# Substitutions in an antibody Fv modelled against an Oscillospiraceae protein

The target is the large polyvalent protein associated domain-containing protein from Oscillospiraceae, or possibly one domain of it.

Target sequence (residues written without a prefix): MILTINEDAYRFKTLSEFKSSMSRGGDVEFKWKGTDYTLSSIWPNEKMKFSIGPCTRVEKDCTVYDTVDELLEYKVGGDRLRDIITQAEIIDRTL

Starting Fv (heavy chain H: and light chain L:, each numbered sequentially): VH: QVQLQQSGAELARPGASVKLSCKASGYTFTTYSINWVKQRTGQGLEWIGEIVLFIDDTYYNEKFKGKATLTADKSSSTAYMQLSSLTSEDSAVYFCTRLNVFGNSFDFRLDYWGQGTLVTVSA VL: QAVVTQESALTTSPGETVTLTCRSSTGAIRELQRVNWVQEKPDHLFTGLIGGTFNRVPGVPARFSGSLIGDKAALTITGAQTEDEAIYFCALPYREDWVFGGGTKLTVL

The two are predicted to dock like this:
Amino acid sequence: MILTINEDAYRFKTLSEFKSSMSRGGDVEFKWKGTDYTLSSIWPNEKMKFSIGPCTRVEKDCTVYDTVDELLEYKVGGDRLRDIITQAEIIDRTL
Amino acid sequence: QVQLQQSGAELARPGASVKLSCKASGYTFTTYSINWVKQRTGQGLEWIGEIVLFIDDTYYNEKFKGKATLTADKSSSTAYMQLSSLTSEDSAVYFCTRLNVFGNSFDFRLDYWGQGTLVTVSA
Amino acid sequence: QAVVTQESALTTSPGETVTLTCRSSTGAIRELQRVNWVQEKPDHLFTGLIGGTFNRVPGVPARFSGSLIGDKAALTITGAQTEDEAIYFCALPYREDWVFGGGTKLTVL
Repeated sequence: MILTINEDAYRFKTLSEFKSSMSRGGDVEFKWKGTDYTLSSIWPNEKMKFSIGPCTRVEKDCTVYDTVDELLEYKVGGDRLRDIITQAEIIDRTL
Repeated sequence: QVQLQQSGAELARPGASVKLSCKASGYTFTTYSINWVKQRTGQGLEWIGEIVLFIDDTYYNEKFKGKATLTADKSSSTAYMQLSSLTSEDSAVYFCTRLNVFGNSFDFRLDYWGQGTLVTVSA
Repeated sequence: QAVVTQESALTTSPGETVTLTCRSSTGAIRELQRVNWVQEKPDHLFTGLIGGTFNRVPGVPARFSGSLIGDKAALTITGAQTEDEAIYFCALPYREDWVFGGGTKLTVL
């Protein structure tokens, strides 16, 4: 399927690519073990921080981190984000 | 009011270097990024690179690695682009533009543009 | 490398609705692609119109709107005016780069 070939464009190929994208204000919507997660840069008091949590139709429970390195320790269904983000299904992201 | 004021036109010889400036005013310089864009006559826009002031890092289009070097002086709110080893292919108008990551939710906007700096490389 | 494709030229008339499109070679443009629309007027006067695919830059007239139509991003001018005659570029980030389309020259007659 031609559209399937282009889906590889969304995947983070390396942690370095992920860190770069997040540090530049990128956003990610990804799926891991059947649950959708939303990851966003946010700017409380004009300071960049990172918000991550399950993406649902009800209000989500979000965790906020000061740095990408701290964000990478977030537990996604018991797995660390750093260990799974290059394997996760990316539903959408800032490329 | 946000303003990006670029330095004046440059006339250079092949092999030389030029350093262009982009002075920002009307906003907090260190909480945004500055992107640089090339426009040759009769051609579209090419992204050169970005200096991201809030993380102190730079990113380059692969085509311009080794050609362009992006720096900034936070105390004067000025971004710089140095072009090295000039050839006639570098003759173009060069723009700086601000990437706004604030504003109304998820606004990645190249909202304000400098007036452009003409670089002419005489063969 | 991604290629961003736009109509090379479009003609409209004052008061009409015109839609410019932006297609990416990497696939369908989705909400988080953060498409930008930029207007170029003579001489090299660039103005940001839309960022984040949908969001007008403050001060941009309400007749400009950004959207997604099928696999493409779109800039719609509802009730075009003669001053809207310009070149319109779309841009989107891809793999740490910003990629610009070739631009659409809009003529308003």

All structures and binding outcomes here are computed predictions, and none comes from an experiment.

## Trial 1

H:Phe54→Lys + L:Pro93→Ser is predicted to be deleterious. In the starting design, H:Phe54 of CDR-H2 packs against Trp43 and Met48, and L:Pro93 of CDR-L3 rests on Leu95. The variant yields no reliable pose, so its contacts are unknown. Polar side chains may suit these nonpolar partners poorly, but the two effects cannot be separated. The starting design remains the parent sequence.

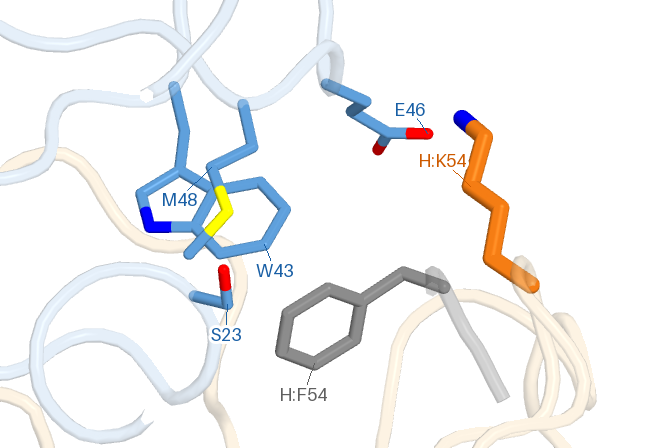
H:Phe54→Lys, with the variant overlaid on the earlier pose near Ser23, Trp43, Glu46 and Met48; the old side chain is gray, the new one orange and target residues blue. Dashes in these pictures mark polar contacts in a single prediction; the discussion ignores those that don't recur across predictions.

## Trial 2

H:Phe108→Glu + L:Leu32→Val is predicted to be strongly deleterious and is not kept. In the parent, H:Phe108 of CDR-H3 lies against Gly25 and Thr94. L:Leu32 of CDR-L1 contacts Asp27, Val28, Asp92 and Arg93, while its backbone hydrogen-bonds to Asp92 and Thr94. The variant cannot be placed with confidence. Introducing a charge at one packing site and shortening the side chain at another could each be costly.

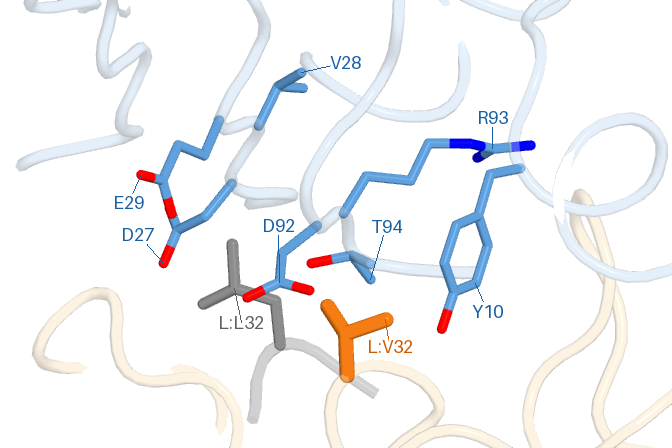
L:Leu32→Val with target residues including Asp27, Val28, Asp92, Arg93 and Thr94.

## Trial 3

H:Phe106→His is predicted to be neutral. This CDR-H3 residue exchanges packing against Asp27 for a hydrogen bond to it, a natural pairing of imidazole and carboxylate. Elsewhere, L:Glu96 gains a salt bridge with Arg24, but contacts are lost with Tyr10, Thr94 and Leu95. The gains and losses may offset each other, and the parent sequence is unchanged.

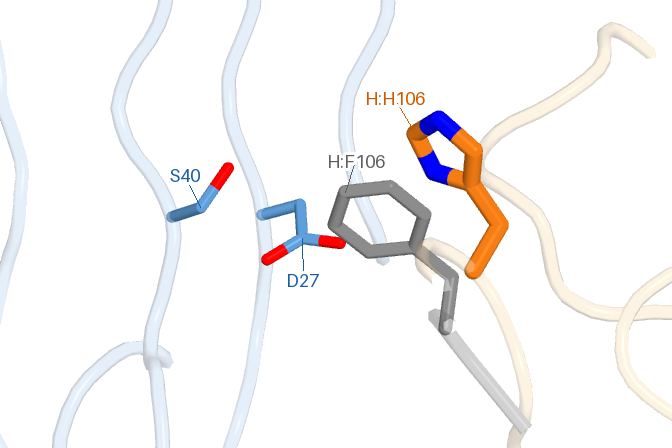
H:Phe106→His beside Asp27 and Ser40.

## Trial 4

The predicted effect of H:Phe106→Tyr + L:Glu96→Asp is neutral. H:Tyr106 extends its packing from Asp27 to Ser40, Ser41 and Ile42, and hydrogen-bonds to the Ser41 backbone. In CDR-L3, L:Asp96 preserves the hydrogen bonds to Ser20 and Arg24 and adds a salt bridge with Arg24. L:Arg30 loses its hydrogen bond to Tyr10. The richer local contacts bring no net benefit, and neither substitution is adopted.

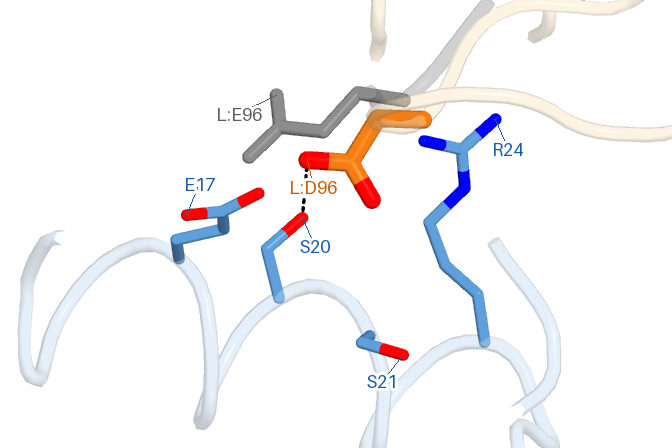
L:Glu96→Asp among Glu17, Ser20, Ser21 and Arg24.

## Trial 5

H:Thr31→Arg + H:Phe54→Trp is predicted to be beneficial. H:Thr31 of CDR-H1 only grazes Trp43 and Glu46, whereas the longer, cationic arginine packs against Glu46 and forms a salt bridge with it. H:Trp54 retains the contacts with Trp43 and Met48, reaches Arg24 and hydrogen-bonds to the Ser23 backbone, plausibly through its indole NH.

H:Ile55 loses its packing on Ser23, and L:Tyr94 its backbone bond with Leu95. Either substitution, or both, could account for the gain, and both enter the parent sequence.

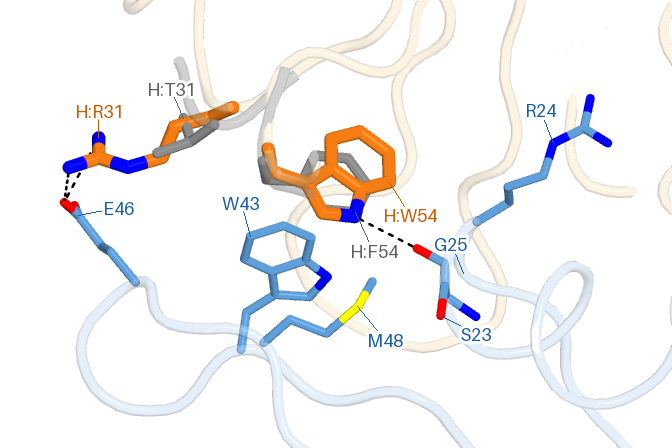
H:Thr31→Arg + H:Phe54→Trp with Ser23, Arg24, Trp43, Glu46 and Met48.

## Trial 6

Together, H:Arg31→Lys + H:Phe102→Glu are predicted to be deleterious. Lysine conserves the positive charge but loses both the salt bridge and the packing with Glu46. In CDR-H3, H:Phe102 packs against Trp43 and Glu46, while its replacement only brushes Trp43. Glutamate lacks the ring's broad surface and may also be repelled by Glu46. H:Ile55 regains contact with Ser23, but the pair is discarded.

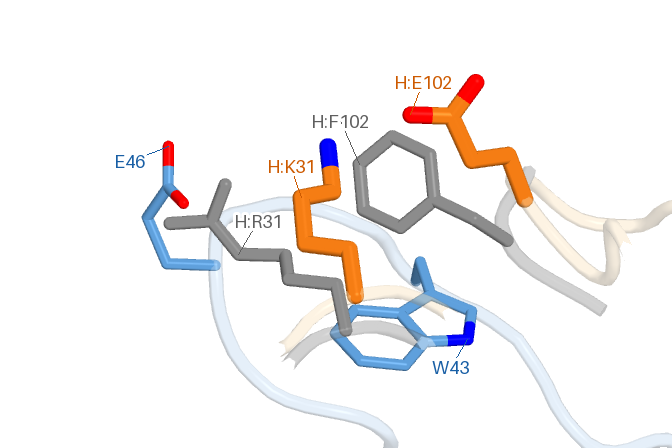
H:Arg31→Lys + H:Phe102→Glu next to Trp43 and Glu46.

## Trial 7

For L:Thr26→Lys + L:Arg95→Asp, the prediction is strongly deleterious. L:Thr26 of CDR-L1 has only marginal contact with Asn6 and Ala9. L:Arg95 of CDR-L3 is deeply engaged: it forms a salt bridge with Glu17, packs against Lys13 and hydrogen-bonds to the target backbone around Ala9 and Arg11, despite the nearby positive charges of Lys13 and Arg93.

No dependable pose emerges for the variant. The charge reversal is the likelier cause, since aspartate can neither donate those side-chain hydrogen bonds nor complement Glu17, but it is not tested alone. The parent sequence stands.

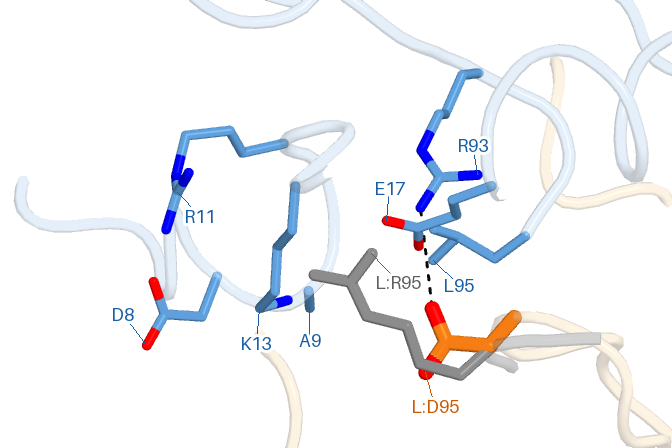
L:Arg95→Asp with target residues including Ala9, Arg11, Lys13, Glu17 and Arg93.

## Trial 8

H:Arg31→Tyr + L:Glu96→Gln is predicted to be beneficial. H:Tyr31 still packs against Glu46 and replaces the salt bridge with a hydrogen bond. L:Gln96 keeps the hydrogen bonds to Ser20 and Arg24 but gives up the salt bridge that glutamate makes with Arg24 in this parent.

Elsewhere, H:Phe108 gains packing on Leu95 and L:Pro93 on Thr94, while L:Arg95 stops packing against Glu17. Neither position appears to require a charge, although their separate contributions are unresolved. Both substitutions are carried forward.

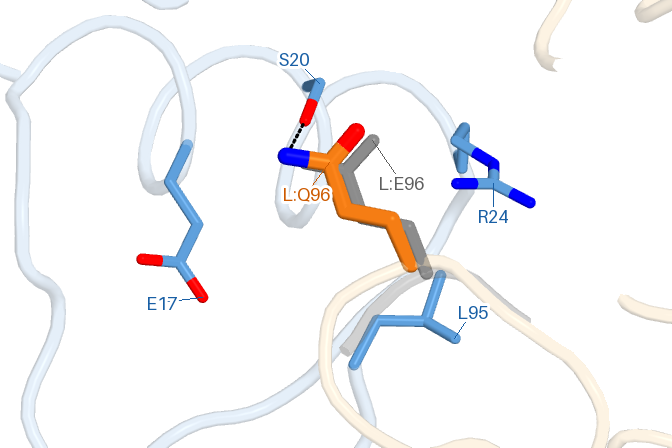
L:Glu96→Gln with Glu17, Ser20, Arg24 and Leu95.

## Trial 9

On its own, H:Tyr59→Glu is predicted to be strongly deleterious. The CDR-H2 tyrosine packs against Ser20 and Arg24, whereas glutamate scarcely reaches Arg24 and forms no salt bridge despite its opposite charge. Packing by H:Phe102, H:Phe108 and L:Arg34 also recedes, though the light chain gains contacts with Leu95. This suggests that the ring's surface serves Arg24 better than a carboxylate at this position. H:Tyr59 is retained.

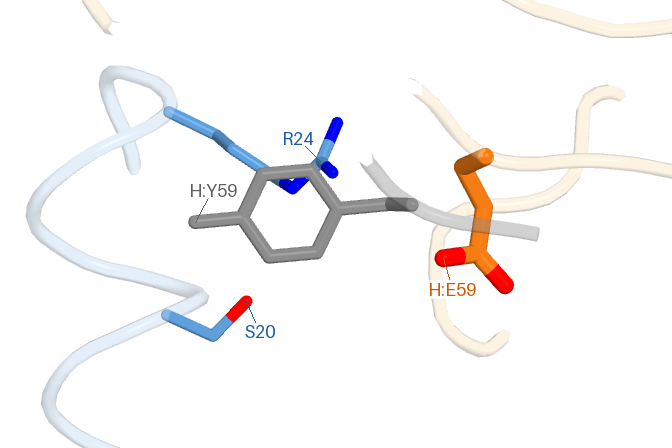
H:Tyr59→Glu beside Ser20 and Arg24.

## Trial 10

A strongly deleterious effect is predicted for H:Phe108→Ser. Phenylalanine spans Gly25, Thr94 and Leu95, while serine makes no persistent target contact. L:Arg34 gains hydrogen bonds to Gly25 and Thr94, and L:Gln96 to Arg24, but H:Phe102 loses packing on Glu46 and L:Pro93 on Thr94. The new polar contacts apparently cannot replace a large nonpolar side chain here, and the substitution is dropped.

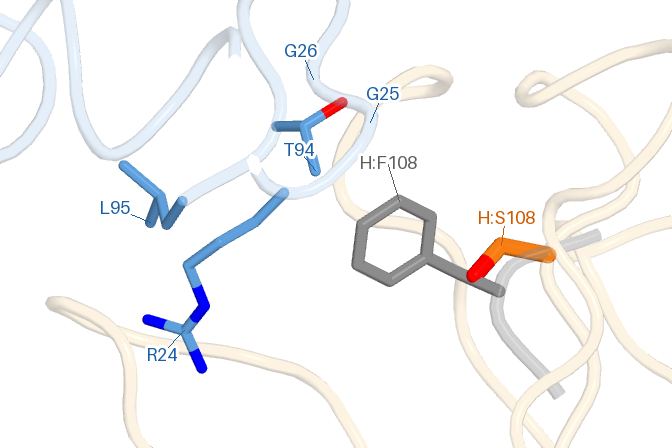
H:Phe108→Ser with Arg24, Gly25, Gly26, Thr94 and Leu95.

## Trial 11

H:Tyr59→Gly + H:Phe106→Met is predicted to be deleterious. Glycine gives up the packing on Ser20 and Arg24. H:Val52, H:Asp57 and H:Thr58 engage Arg24 instead, H:Asp57 through a salt bridge, while packing on Thr94 and Leu95 diminishes. H:Phe106 is only in light contact with Asp27 in this parent, and methionine is similarly peripheral. Loss of the tyrosine is therefore the more plausible cause, in line with trial 9. Neither substitution is kept.

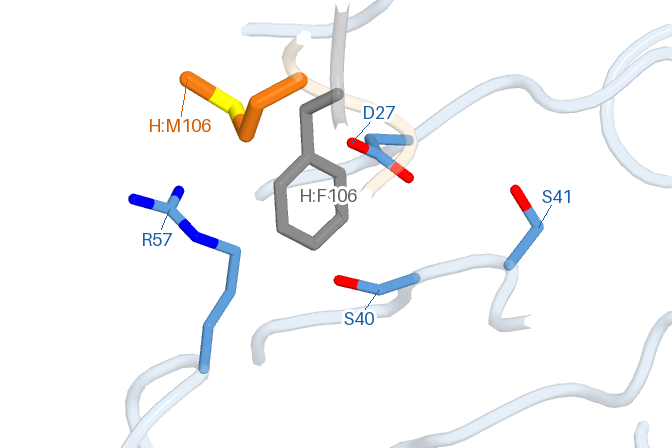
H:Phe106→Met near Asp27, Ser40, Ser41 and Arg57.

## Trial 12

The combination H:Phe106→Trp + L:Arg95→Ser is predicted to be strongly deleterious. Tryptophan, like phenylalanine, merely skims Asp27. L:Ser95 hydrogen-bonds to Glu17 and makes a backbone bond with Leu95, but lacks arginine's salt bridge, its packing on Lys13 and its bonds to Ala9 and Arg11. Other contacts shift in both directions.

Removing the positive charge near Lys13 and Arg93 does not rescue the pair. As in trial 7, the reach and hydrogen-bond donors of arginine probably matter more, and the parent sequence is retained.

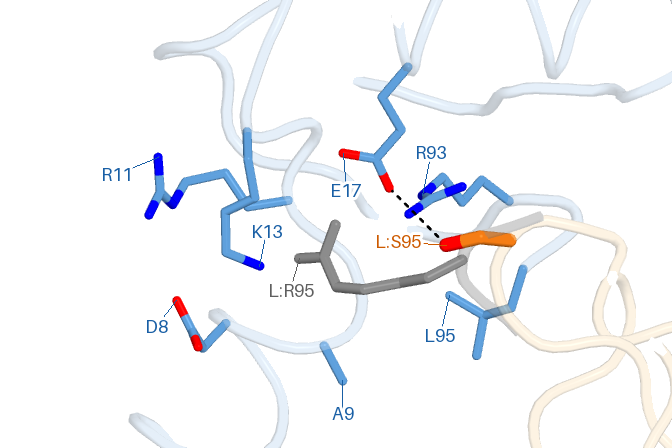
L:Arg95→Ser with target residues including Ala9, Arg11, Lys13, Glu17 and Leu95.

## Trial 13

H:Phe106→Leu + L:Leu32→Val is predicted to be strongly deleterious. H:Leu106 loses an already faint contact with Asp27. L:Val32 still packs on Asp92 and Arg93 but no longer reaches Asp27, Val28 or Glu29, and its backbone hydrogen bonding is reduced. The flanking L:Glu31 and L:Gln33 lose contacts with Asp92 and Tyr10, respectively.

The shorter, β-branched valine may loosen this stretch of CDR-L1. That would also fit trial 2, although neither trial isolates it. The variant is set aside.

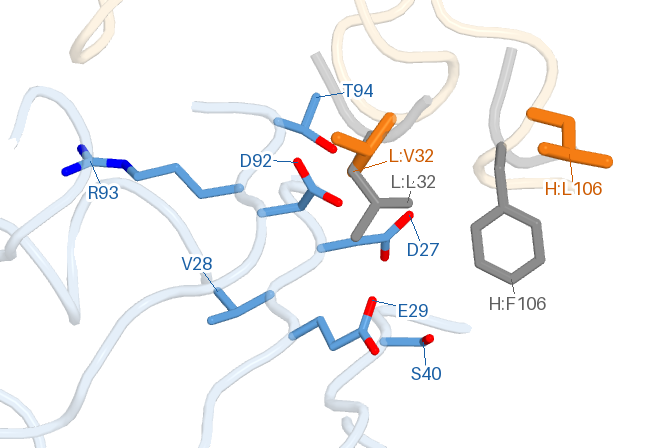
L:Leu32→Val + H:Phe106→Leu with Asp27, Val28, Glu29, Asp92, Arg93 and Thr94.

## Trial 14

As a single substitution, H:Phe108→Lys is predicted to be strongly deleterious. Lysine forms a salt bridge with Asp27 and a hydrogen bond to the Gly25 backbone, but abandons the packing on Gly25, Thr94 and Leu95. L:Leu32 also loses a backbone bond to Thr94, and L:Gln33 its packing on Tyr10. Even a complementary charge seems a poor exchange for the phenyl ring, which stays in the parent sequence.

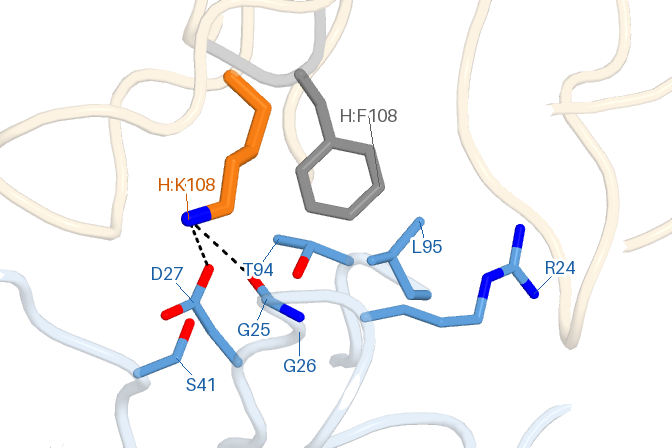
H:Phe108→Lys with target residues including Gly25, Asp27, Thr94 and Leu95.

## Trial 15

The predicted effect of H:Phe108→His + L:Pro93→Glu is deleterious. Histidine packs on Gly25 and hydrogen-bonds to its backbone but does not extend to Thr94 or Leu95. L:Glu93 makes only glancing contact with those same residues, against which proline packs. Other light-chain residues gain contacts there, while L:Leu32 loses some of its own. Both substitutions make the surface facing the target's C-terminus more polar, which probably explains the decline. Neither is adopted.

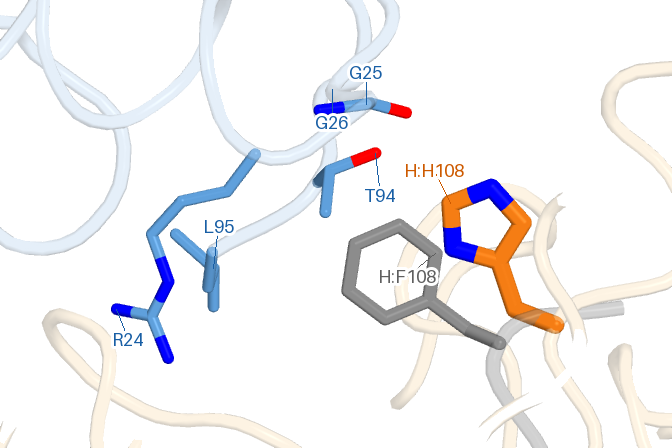
H:Phe108→His with Arg24, Gly25, Gly26, Thr94 and Leu95.

## Trial 16

L:Gln96→Gly is predicted to be beneficial. Glycine loses the hydrogen bond to Ser20, keeps the backbone bond to Arg24 and gains a backbone-to-backbone bond with Leu95. H:Phe108 no longer packs on Gly25, nor L:Gln33 on Tyr10. The contacts alone do not clearly explain the gain. One possibility is that this position works mainly through its main chain, which glycine frees to settle against the target. The substitution is carried forward.

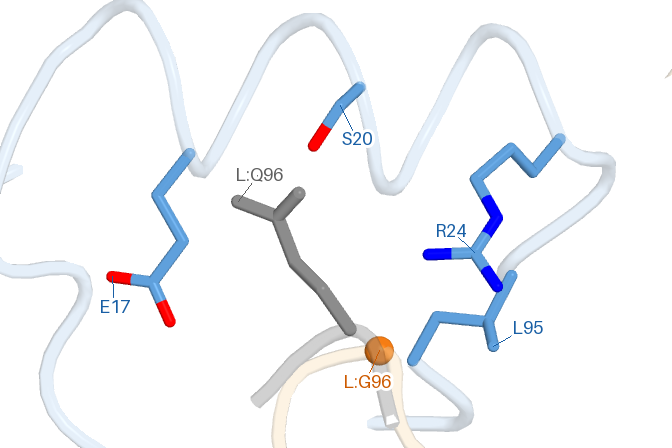
L:Gln96→Gly with Glu17, Ser20, Arg24 and Leu95.

## Final design and target preferences

The best design is that of trial 16. It differs from the start by H:Thr31→Tyr + H:Phe54→Trp + L:Glu96→Gly, has a confidently modelled interface and is predicted to be a large improvement.

Final Fv: VH: QVQLQQSGAELARPGASVKLSCKASGYTFTYYSINWVKQRTGQGLEWIGEIVLWIDDTYYNEKFKGKATLTADKSSSTAYMQLSSLTSEDSAVYFCTRLNVFGNSFDFRLDYWGQGTLVTVSA VL: QAVVTQESALTTSPGETVTLTCRSSTGAIRELQRVNWVQEKPDHLFTGLIGGTFNRVPGVPARFSGSLIGDKAALTITGAQTEDEAIYFCALPYRGDWVFGGGTKLTVL

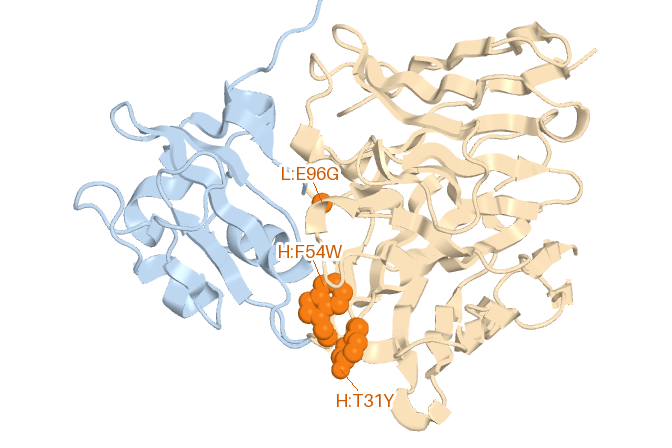
The final complex, with the target in pale blue, the binder in pale orange and side chains that differ from the start as orange spheres.

The predictions favor aromatic packing from the heavy chain. The clearest cases are H:Phe108 against Thr94 and Leu95, and H:Tyr59 against Ser20 and Arg24, where single substitutions are costly. Paired substitutions also support H:Trp54, H:Phe102 and H:Tyr31 around Trp43, Glu46 and Met48, with H:Trp54 and H:Tyr31 adding hydrogen bonds to their packing.

In the light chain, the predictions favor glycine at L:96 and, on paired evidence, the full length of leucine at L:32, nonpolar proline at L:93, and arginine at L:95 to reach Glu17 and the backbone of Ala9 and Arg11. The modelled salt bridges from H:Glu50 to Arg24 and from L:Arg34 to Asp27 are present in the final design but untested. H:106 appears peripheral, accepting histidine or tyrosine without evident gain.

The predictions disfavor shrinking the main packing residues or exchanging them for polar or charged ones, even where the exchange creates a new hydrogen bond or salt bridge.